Mutating an antibody Fv against Snakin-1

The target was Snakin-1, a cysteine-rich antimicrobial peptide from flowering plants.

Target sequence: MKLIKVASALESPGALQPTVDCGNECSRRCADAGVQDRCLKYCGICCRLCKCVPSGTYGNKHECACYRDKLSSKGKPKCP

Starting antibody: VH: QVQLQESGPGLVAPSQSLSITCTVSGFSLTDDHVNWVRQPPGKGLEWLGMINHGGNTKYNSALKSRLSISKDNSKSQVFLKMNSLHTDDTARYYCARKEPDGRTYWGQGTTVTVSS VL: DIVLTQSPASLSASVGETVTITCRASGNVFNLLAWYQQKQGKSPQLLVYYANKLFDGVPSRFSGSGSGTQYSLKINSLQPDDFGSYYCQHNFGRKTFGGGTKLEIK

Structure prediction before any mutation:
Amino acid sequence: MKLIKVASALESPGALQPTVDCGNECSRRCADAGVQDRCLKYCGICCRLCKCVPSGTYGNKHECACYRDKLSSKGKPKCP
Amino acid sequence: QVQLQESGPGLVAPSQSLSITCTVSGFSLTDDHVNWVRQPPGKGLEWLGMINHGGNTKYNSALKSRLSISKDNSKSQVFLKMNSLHTDDTARYYCARKEPDGRTYWGQGTTVTVSS
Amino acid sequence: DIVLTQSPASLSASVGETVTITCRASGNVFNLLAWYQQKQGKSPQLLVYYANKLFDGVPSRFSGSGSGTQYSLKINSLQPDDFGSYYCQHNFGRKTFGGGTKLEIK
Repeated sequence: MKLIKVASALESPGALQPTVDCGNECSRRCADAGVQDRCLKYCGICCRLCKCVPSGTYGNKHECACYRDKLSSKGKPKCP
Repeated sequence: QVQLQESGPGLVAPSQSLSITCTVSGFSLTDDHVNWVRQPPGKGLEWLGMINHGGNTKYNSALKSRLSISKDNSKSQVFLKMNSLHTDDTARYYCARKEPDGRTYWGQGTTVTVSS
Repeated sequence: DIVLTQSPASLSASVGETVTITCRASGNVFNLLAWYQQKQGKSPQLLVYYANKLFDGVPSRFSGSGSGTQYSLKINSLQPDDFGSYYCQHNFGRKTFGGGTKLEIK
């Protein structure tokens, strides 16, 4: 029998850091969005790049500098 | 101090329109969402719709064709309009402020009776 | 739209007892689930938001739990002031309320 009860922390490269569930985080983040499909698309992109989604359904972008600072091709905030 | 106050007509005849004003203080309508909820006498709570900080709206699917929510940020007022009233629309109508984290603050509500 | 099935519809319990009210969602609401208390003739009062966070001033004998589609409100050591109606509400997209639970204290 194997010593794997905490194996996930031992198996994963960089496993000492929690992983972000971008699907779950973005579903929460986009709950009040005007255009939900678009919100989910960009939140997903930003979450995978930044490994962080601000708390709440909007605002709080100070919590995630990477997420706050990403810009679209039009120079506007990319992440919802 | 966050406050919300609903002001409505009290008594309205069937087939006419309902207009209710929610006047808010202690926060800016550009910062938070406002929700509308009603409760018929002796019954449960029913969400009607919301207007978000940016002015986008969502409505209860069953009532969408009769509802309109708007706001005037400079007057700190949110407006609910419901067309084609029926006696089943008799209820206490509330507005409620929702913060990003889900905290919610309610007005006292205003009673609207739809009757001939 | 997501339907919330709240149970029980009514409940009678004695002062000092512990009760649990449940709220089942027809789809995931991502912990965007609130619990309200409503006394007869009064506005709803927020008890719990984001599934398990107590609103300011709410006694710690109230607690929320759950995730995904299953949520609960627990009230320890019932007090006479706890009678009234309780509602769950989700805040994912088009919001809906549960059908309510009337709590009568014996």

All structures and effects described here came from computational prediction and assessment of the interface, not from measurement. HC and LC mark the antibody's heavy and light chains, each numbered sequentially.

The starting design sat across a helix and nearby loops. HC D31, D32, H33, H53 and P100 gathered around target Y58, and HC P100 also hydrogen-bonded to target T57, backbone to backbone. Target D32 lay against HC H33 and M50 and formed a salt bridge with LC K95. LC F30, L32, Y50 and F92 covered the helical face bearing target N24, S27 and R28.

1. The first mutant changed HC K to R at position 98, in CDR-H3, where the lysine had only grazed target Y58. Predicted affinity rose, and this became the parent sequence. The arginine formed a salt bridge with target D32, a hydrogen bond to target T57 and a backbone hydrogen bond to target Y58. Since both residues are positive, the gain probably came from arginine's longer reach and broad guanidinium group, which pairs well with a carboxylate.

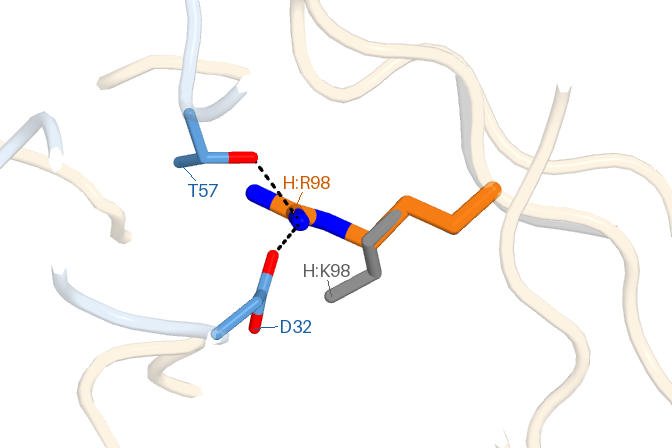
HC K to R at position 98 beside target D32 and T57, with the old side chain gray, the new one orange and target residues blue. Each close-up shows one of several predicted models, with close polar atoms joined by dashes; only those that persist from model to model count as bonds in the text.

2. In CDR-L3, LC F to M at position 92 replaced a ring that rested on target S27 and A31. Predicted binding was weaker, so phenylalanine stayed. Methionine packed only against target A31, and the backbone hydrogen bond from HC D31 to target Y58 disappeared. That loss on the other chain suggested a subtle shift in the overall fit.

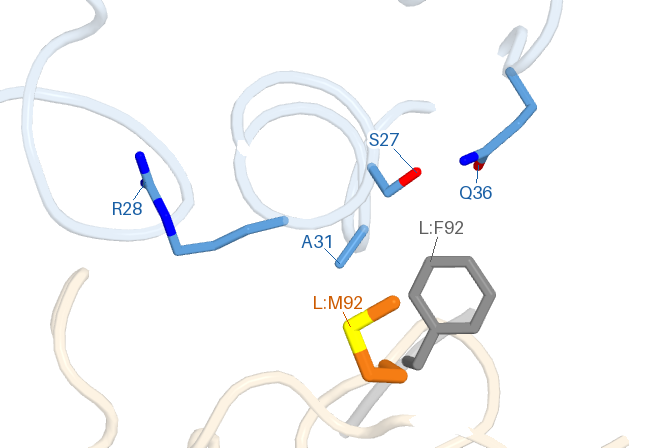
LC F to M at position 92, with target S27, R28, A31 and Q36.

3. This mutant combined HC E to F at position 99, LC F to T at position 30 and LC G to D at position 93. The glutamate had brushed target Y58, the phenylalanine had covered target N24, S27 and R28, and the glycine had shared a backbone hydrogen bond with target A31. Computed binding went down sharply, and the set was dropped. No reliable pose emerged, so contacts could not explain the loss.

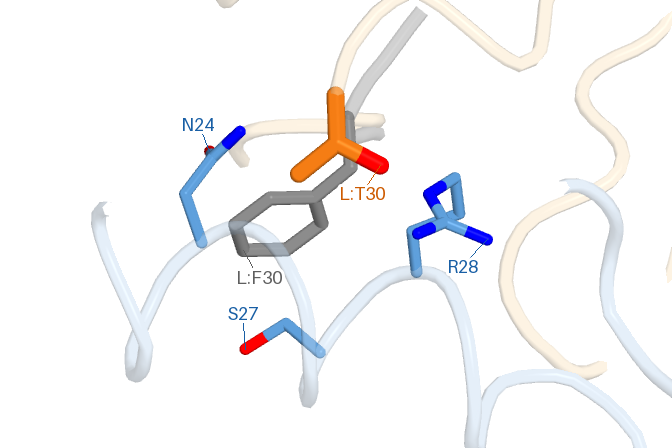
LC F to T at position 30, overlaid on the parent pose near target N24, S27 and R28.

4. Next came HC D to E at position 31, HC K to L at position 58 and HC P to S at position 100. The old residues had hydrogen-bonded to target Y58, A33 and T57, respectively, and the proline also leaned on target Y58. Predicted affinity was lower, and the parent sequence was kept. HC E31 and S100 preserved their predecessors' contacts, but leucine, whose side chain cannot donate a hydrogen bond, scarcely reached target A33. HC R98 also lost its bonds to target T57 and Y58, and LC F30 came off target R28. Any of these losses could have contributed.

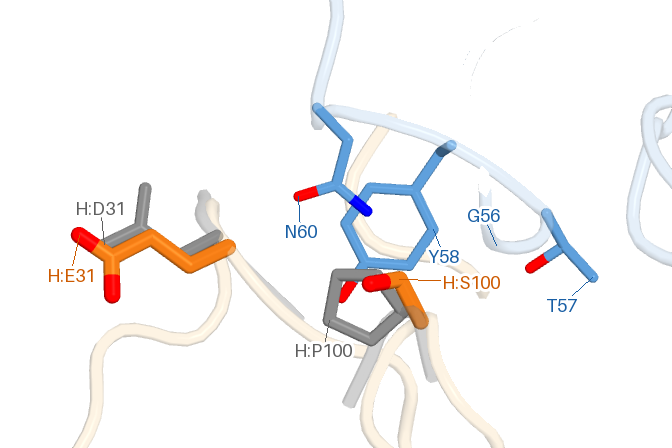
HC P to S at position 100 and D to E at position 31, with target G56, T57, Y58 and N60.

5. HC P to N at position 100 came with HC D to N at position 101 and LC N to D at position 52. The proline had contacted target T57 and Y58, the aspartate had skimmed target G56, and the LC asparagine had no stable partner. Predicted binding was stronger, and all three mutations were carried forward. HC N100 kept the backbone bond, packed against target G56 and Y58, and added hydrogen bonds to the target T57 side chain and the backbone of target T57 and Y58. Neither of the other new residues held a steady contact. Nearby, HC H33 switched its hydrogen bond from target D32 to T57, HC R98 left target T57 and packed against target D32, and HC D32 lost its bond to target Y58. An amide suits exposed backbone, making HC N100 the likeliest contributor, though this mutant did not isolate it.

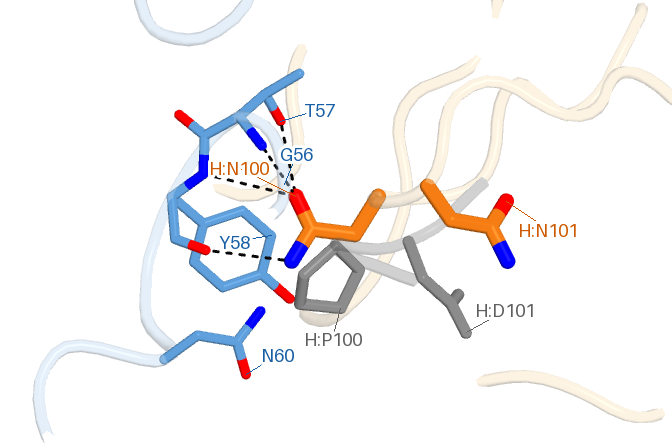
HC P to N at position 100 and D to N at position 101, with target G56, T57, Y58 and N60.

6. LC F to Y at position 30 added a hydroxyl to the CDR-L1 ring lying on target G23, N24 and S27. Predicted affinity was essentially unchanged, and phenylalanine was retained. Tyrosine covered the same residues, its hydroxyl apparently finding no useful partner.

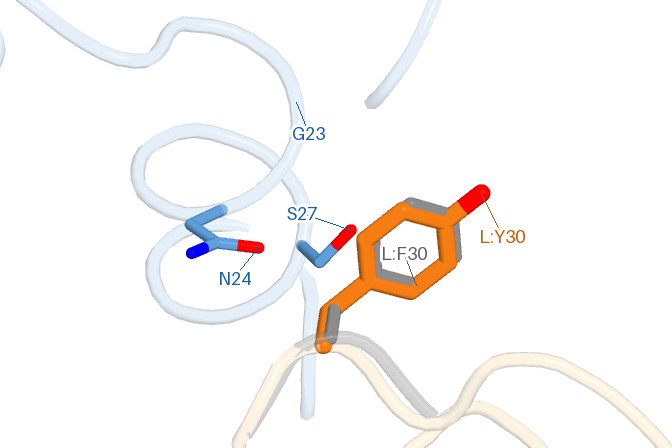
LC F to Y at position 30, with target G23, N24 and S27.

7. Another mutant joined HC N to Y at position 100, LC F to Y at position 92 and LC G to N at position 93. The asparagine had engaged target G56 through Y58, the phenylalanine now lay on target S27 and L40, and the glycine lightly touched target A31 and Q36. Predicted affinity fell steeply, and none was kept. The complex could not be modelled with confidence. Replacing the HC N100 amide with a bulky ring was a plausible cause, but the LC mutations could also have mattered.

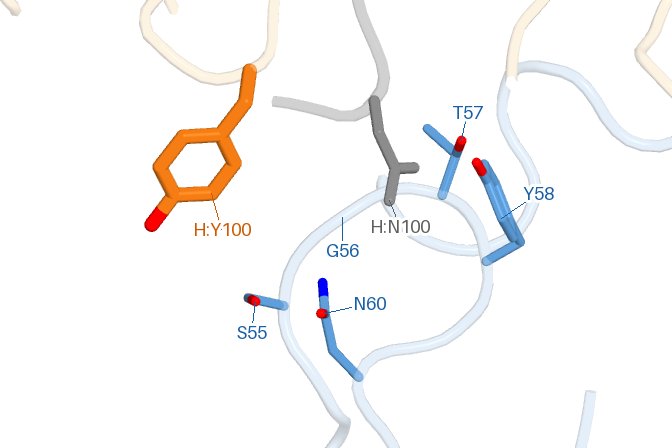
HC N to Y at position 100, overlaid on the parent pose near target G56, T57 and Y58.

8. HC D to F at position 32 was paired with LC F to S at position 30. The aspartate had only marginal contact with target Y58, while the phenylalanine covered target G23, N24 and S27. The pair was expected to reduce affinity greatly and was set aside. With no dependable pose, the cause remained unresolved.

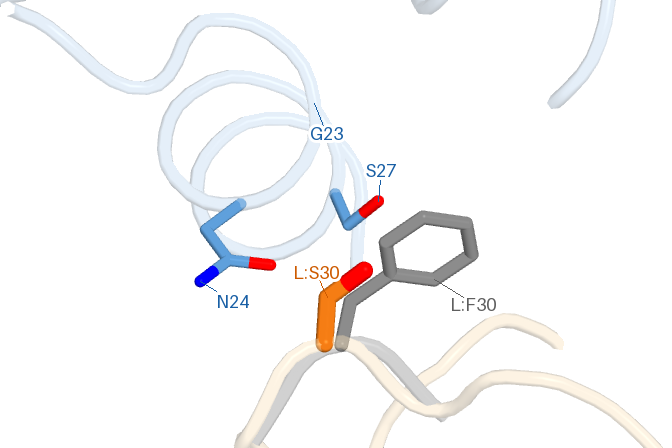
LC F to S at position 30, overlaid on the parent pose near target G23, N24 and S27.

9. A single mutation, HC N to D at position 100, altered the amide that hydrogen-bonded to target T57 and Y58. Predicted binding was far weaker, so asparagine remained. Aspartate kept the packing and the backbone-to-backbone bond but lost the other hydrogen bonds, and HC R98 stopped packing against target D32. Aspartate resembles asparagine in shape but is charged and lacks a side-chain donor, suggesting that this loop favored a neutral group able to donate hydrogen bonds.

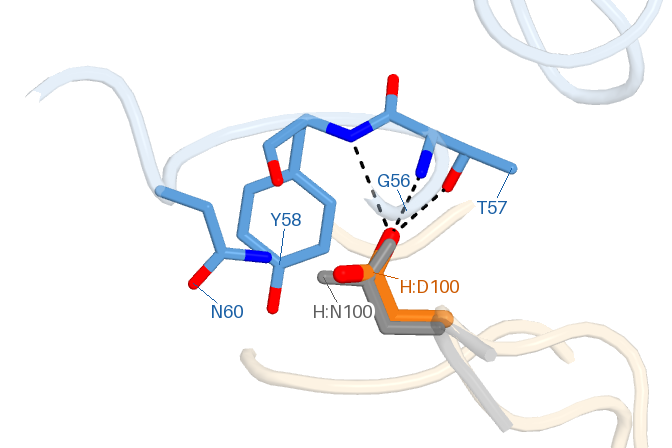
HC N to D at position 100, with target G56, T57, Y58 and N60.

10. HC R to Q at position 98 replaced the residue that packed against target D32 and formed a salt bridge with it. Computed binding went down markedly, and arginine was kept. Glutamine still hydrogen-bonded to target D32, but HC H33 and N100 lost some of their hold on the loop around target T57. New contacts from LC F92 and G93 to target A31 did not compensate. A neutral hydrogen bond seemed a poor substitute for arginine's charge and reach.

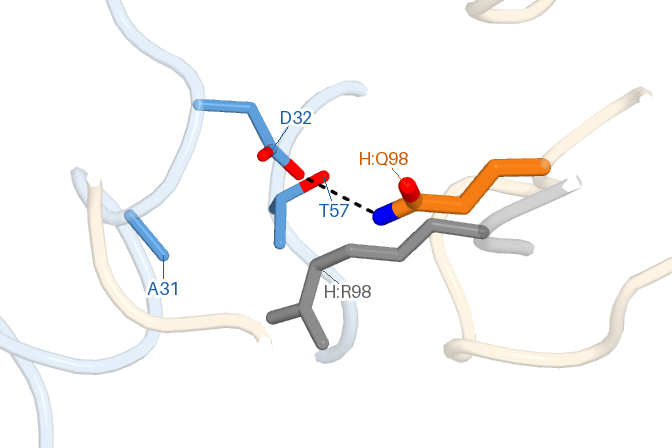
HC R to Q at position 98, with target A31, D32 and T57.

11. HC D to E at position 31 was then tried alone, at a CDR-H1 residue with a backbone hydrogen bond to target Y58. Predicted affinity held about level, and the parent sequence stood. The bond persisted, apparently indifferent to side-chain length. This hinted that the decline in mutant 4 owed more to its other mutations.

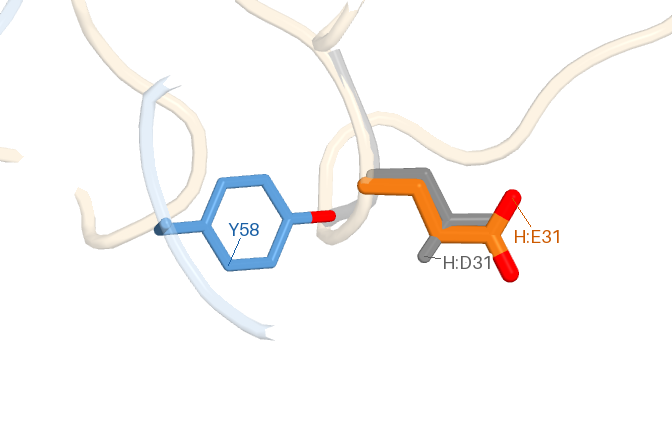
HC D to E at position 31, with target Y58.

12. This mutant carried HC N to T at position 52, HC K to L at position 58 and LC F to L at position 30. The HC residues had hydrogen-bonded to the backbone of target D32 and A33, respectively, and the ring had covered target G23, N24 and S27. Predicted affinity was much lower, and the mutant was discarded. The antibody adopted a different pose, with HC T52 on target R28, HC L58 making only glancing contacts, and LC L30 against target I45 and R48. Removing the CDR-H2 hydrogen bonds may have loosened the original placement.

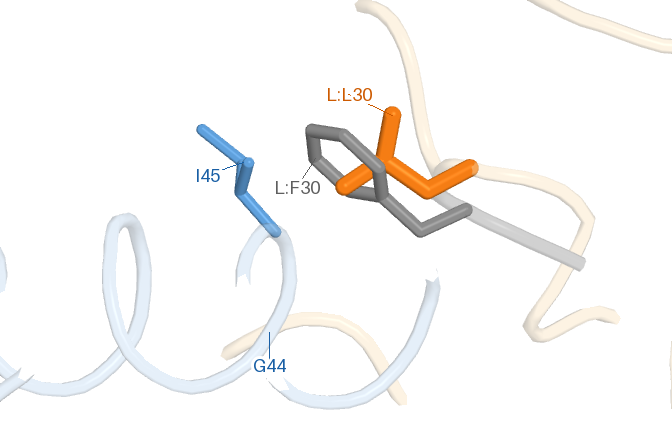
LC F to L at position 30 near target G44 and I45, with the parent antibody overlaid on the mutant's pose.

13. LC L to V at position 32 and LC F to A at position 92 were made together. The leucine had rested on target S27 and R28, and the phenylalanine on target S27 and L40. Computed binding went up, and both entered the parent sequence. Valine kept the leucine's contacts, while alanine settled on target A31. LC G93 regained its backbone bond to target A31 as LC K95 lost its own bond there, and LC N31 met target N24. Smaller side chains may have let the LC sit more snugly on the helix, though neither mutation was tested alone.

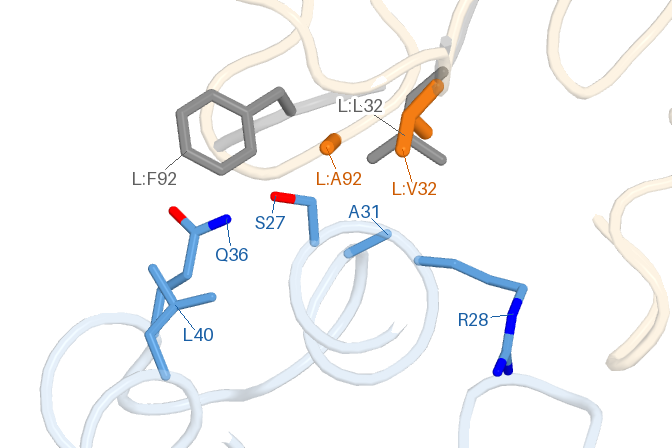
LC L to V at position 32 and F to A at position 92, with target S27, R28, A31, Q36 and L40.

14. HC N to I at position 52 and HC R to Y at position 98 replaced partners of target D32, the first bonded to its backbone and the second to its carboxylate. Predicted affinity fell a long way, leaving the parent sequence in place. Isoleucine hardly reached target D32, tyrosine made no lasting contact, and HC N56 came away from target G34. HC H33 gained a hydrogen bond to target D32, probably too little to replace the lost polar interactions.

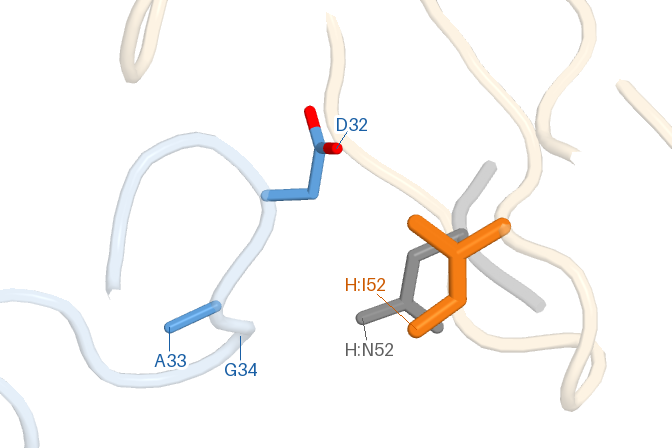
HC N to I at position 52, with target D32, A33 and G34.

15. HC N to S at position 56 accompanied LC F to N at position 30. The old residues had lain against target G34 and against target G23, N24 and S27, respectively. Predicted binding was about the same, and neither was adopted. Serine only brushed target G34, whereas LC N30 kept the packing and added hydrogen bonds to target N24 and S27. A gain and a loss may have cancelled, or both mutations may have been nearly neutral.

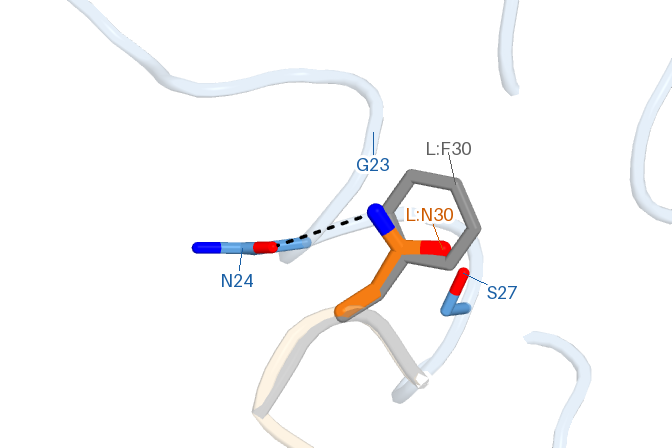
LC F to N at position 30, with target G23, N24 and S27.

The best design overall was mutant 13, carrying HC R98, N100 and N101 with LC V32, D52 and A92. Its predicted affinity was far higher than that of the starting design, and its interface was modelled with confidence.

Final antibody: VH: QVQLQESGPGLVAPSQSLSITCTVSGFSLTDDHVNWVRQPPGKGLEWLGMINHGGNTKYNSALKSRLSISKDNSKSQVFLKMNSLHTDDTARYYCARRENNGRTYWGQGTTVTVSS VL: DIVLTQSPASLSASVGETVTITCRASGNVFNVLAWYQQKQGKSPQLLVYYADKLFDGVPSRFSGSGSGTQYSLKINSLQPDDFGSYYCQHNAGRKTFGGGTKLEIK

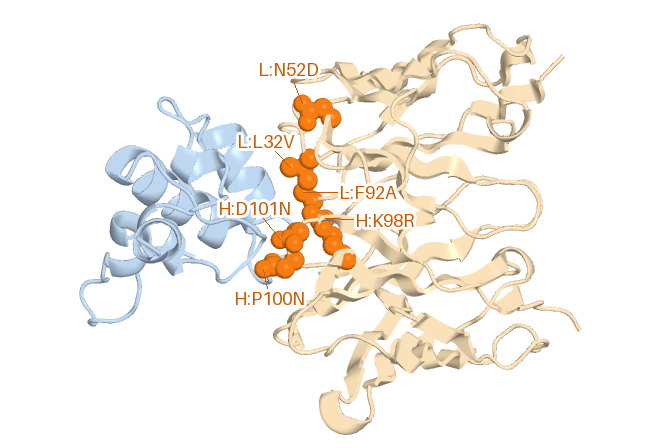
The final complex, with the target pale blue, the antibody pale orange and side chains that differ from the start as orange spheres.

The predictions favored an interface built on two CDR-H3 positions. At HC 98, arginine paired with target D32 and outperformed both lysine and glutamine. At HC 100, asparagine offered a neutral amide to the loop at target T57 and Y58. Around target D32, the positive LC K95, the hydrogen-bonding HC N52 and the packing of HC H33 and M50 completed the site.

Along the target helix, the predictions favored the smaller pair LC V32 and A92, although methionine at LC 92 fared worse than phenylalanine. LC 30 tolerated either aromatic ring tested, or asparagine alongside HC S56, and HC 31 accepted either acid. The clearest changes to avoid were giving up the arginine at HC 98 and placing a negative charge at HC 100. Replacing HC N52 or K58, enlarging LC G93 and adding aromatic rings to CDR-H3 or HC 32 also accompanied weaker predicted binding, but these were tried only in combination, so their individual costs remained uncertain.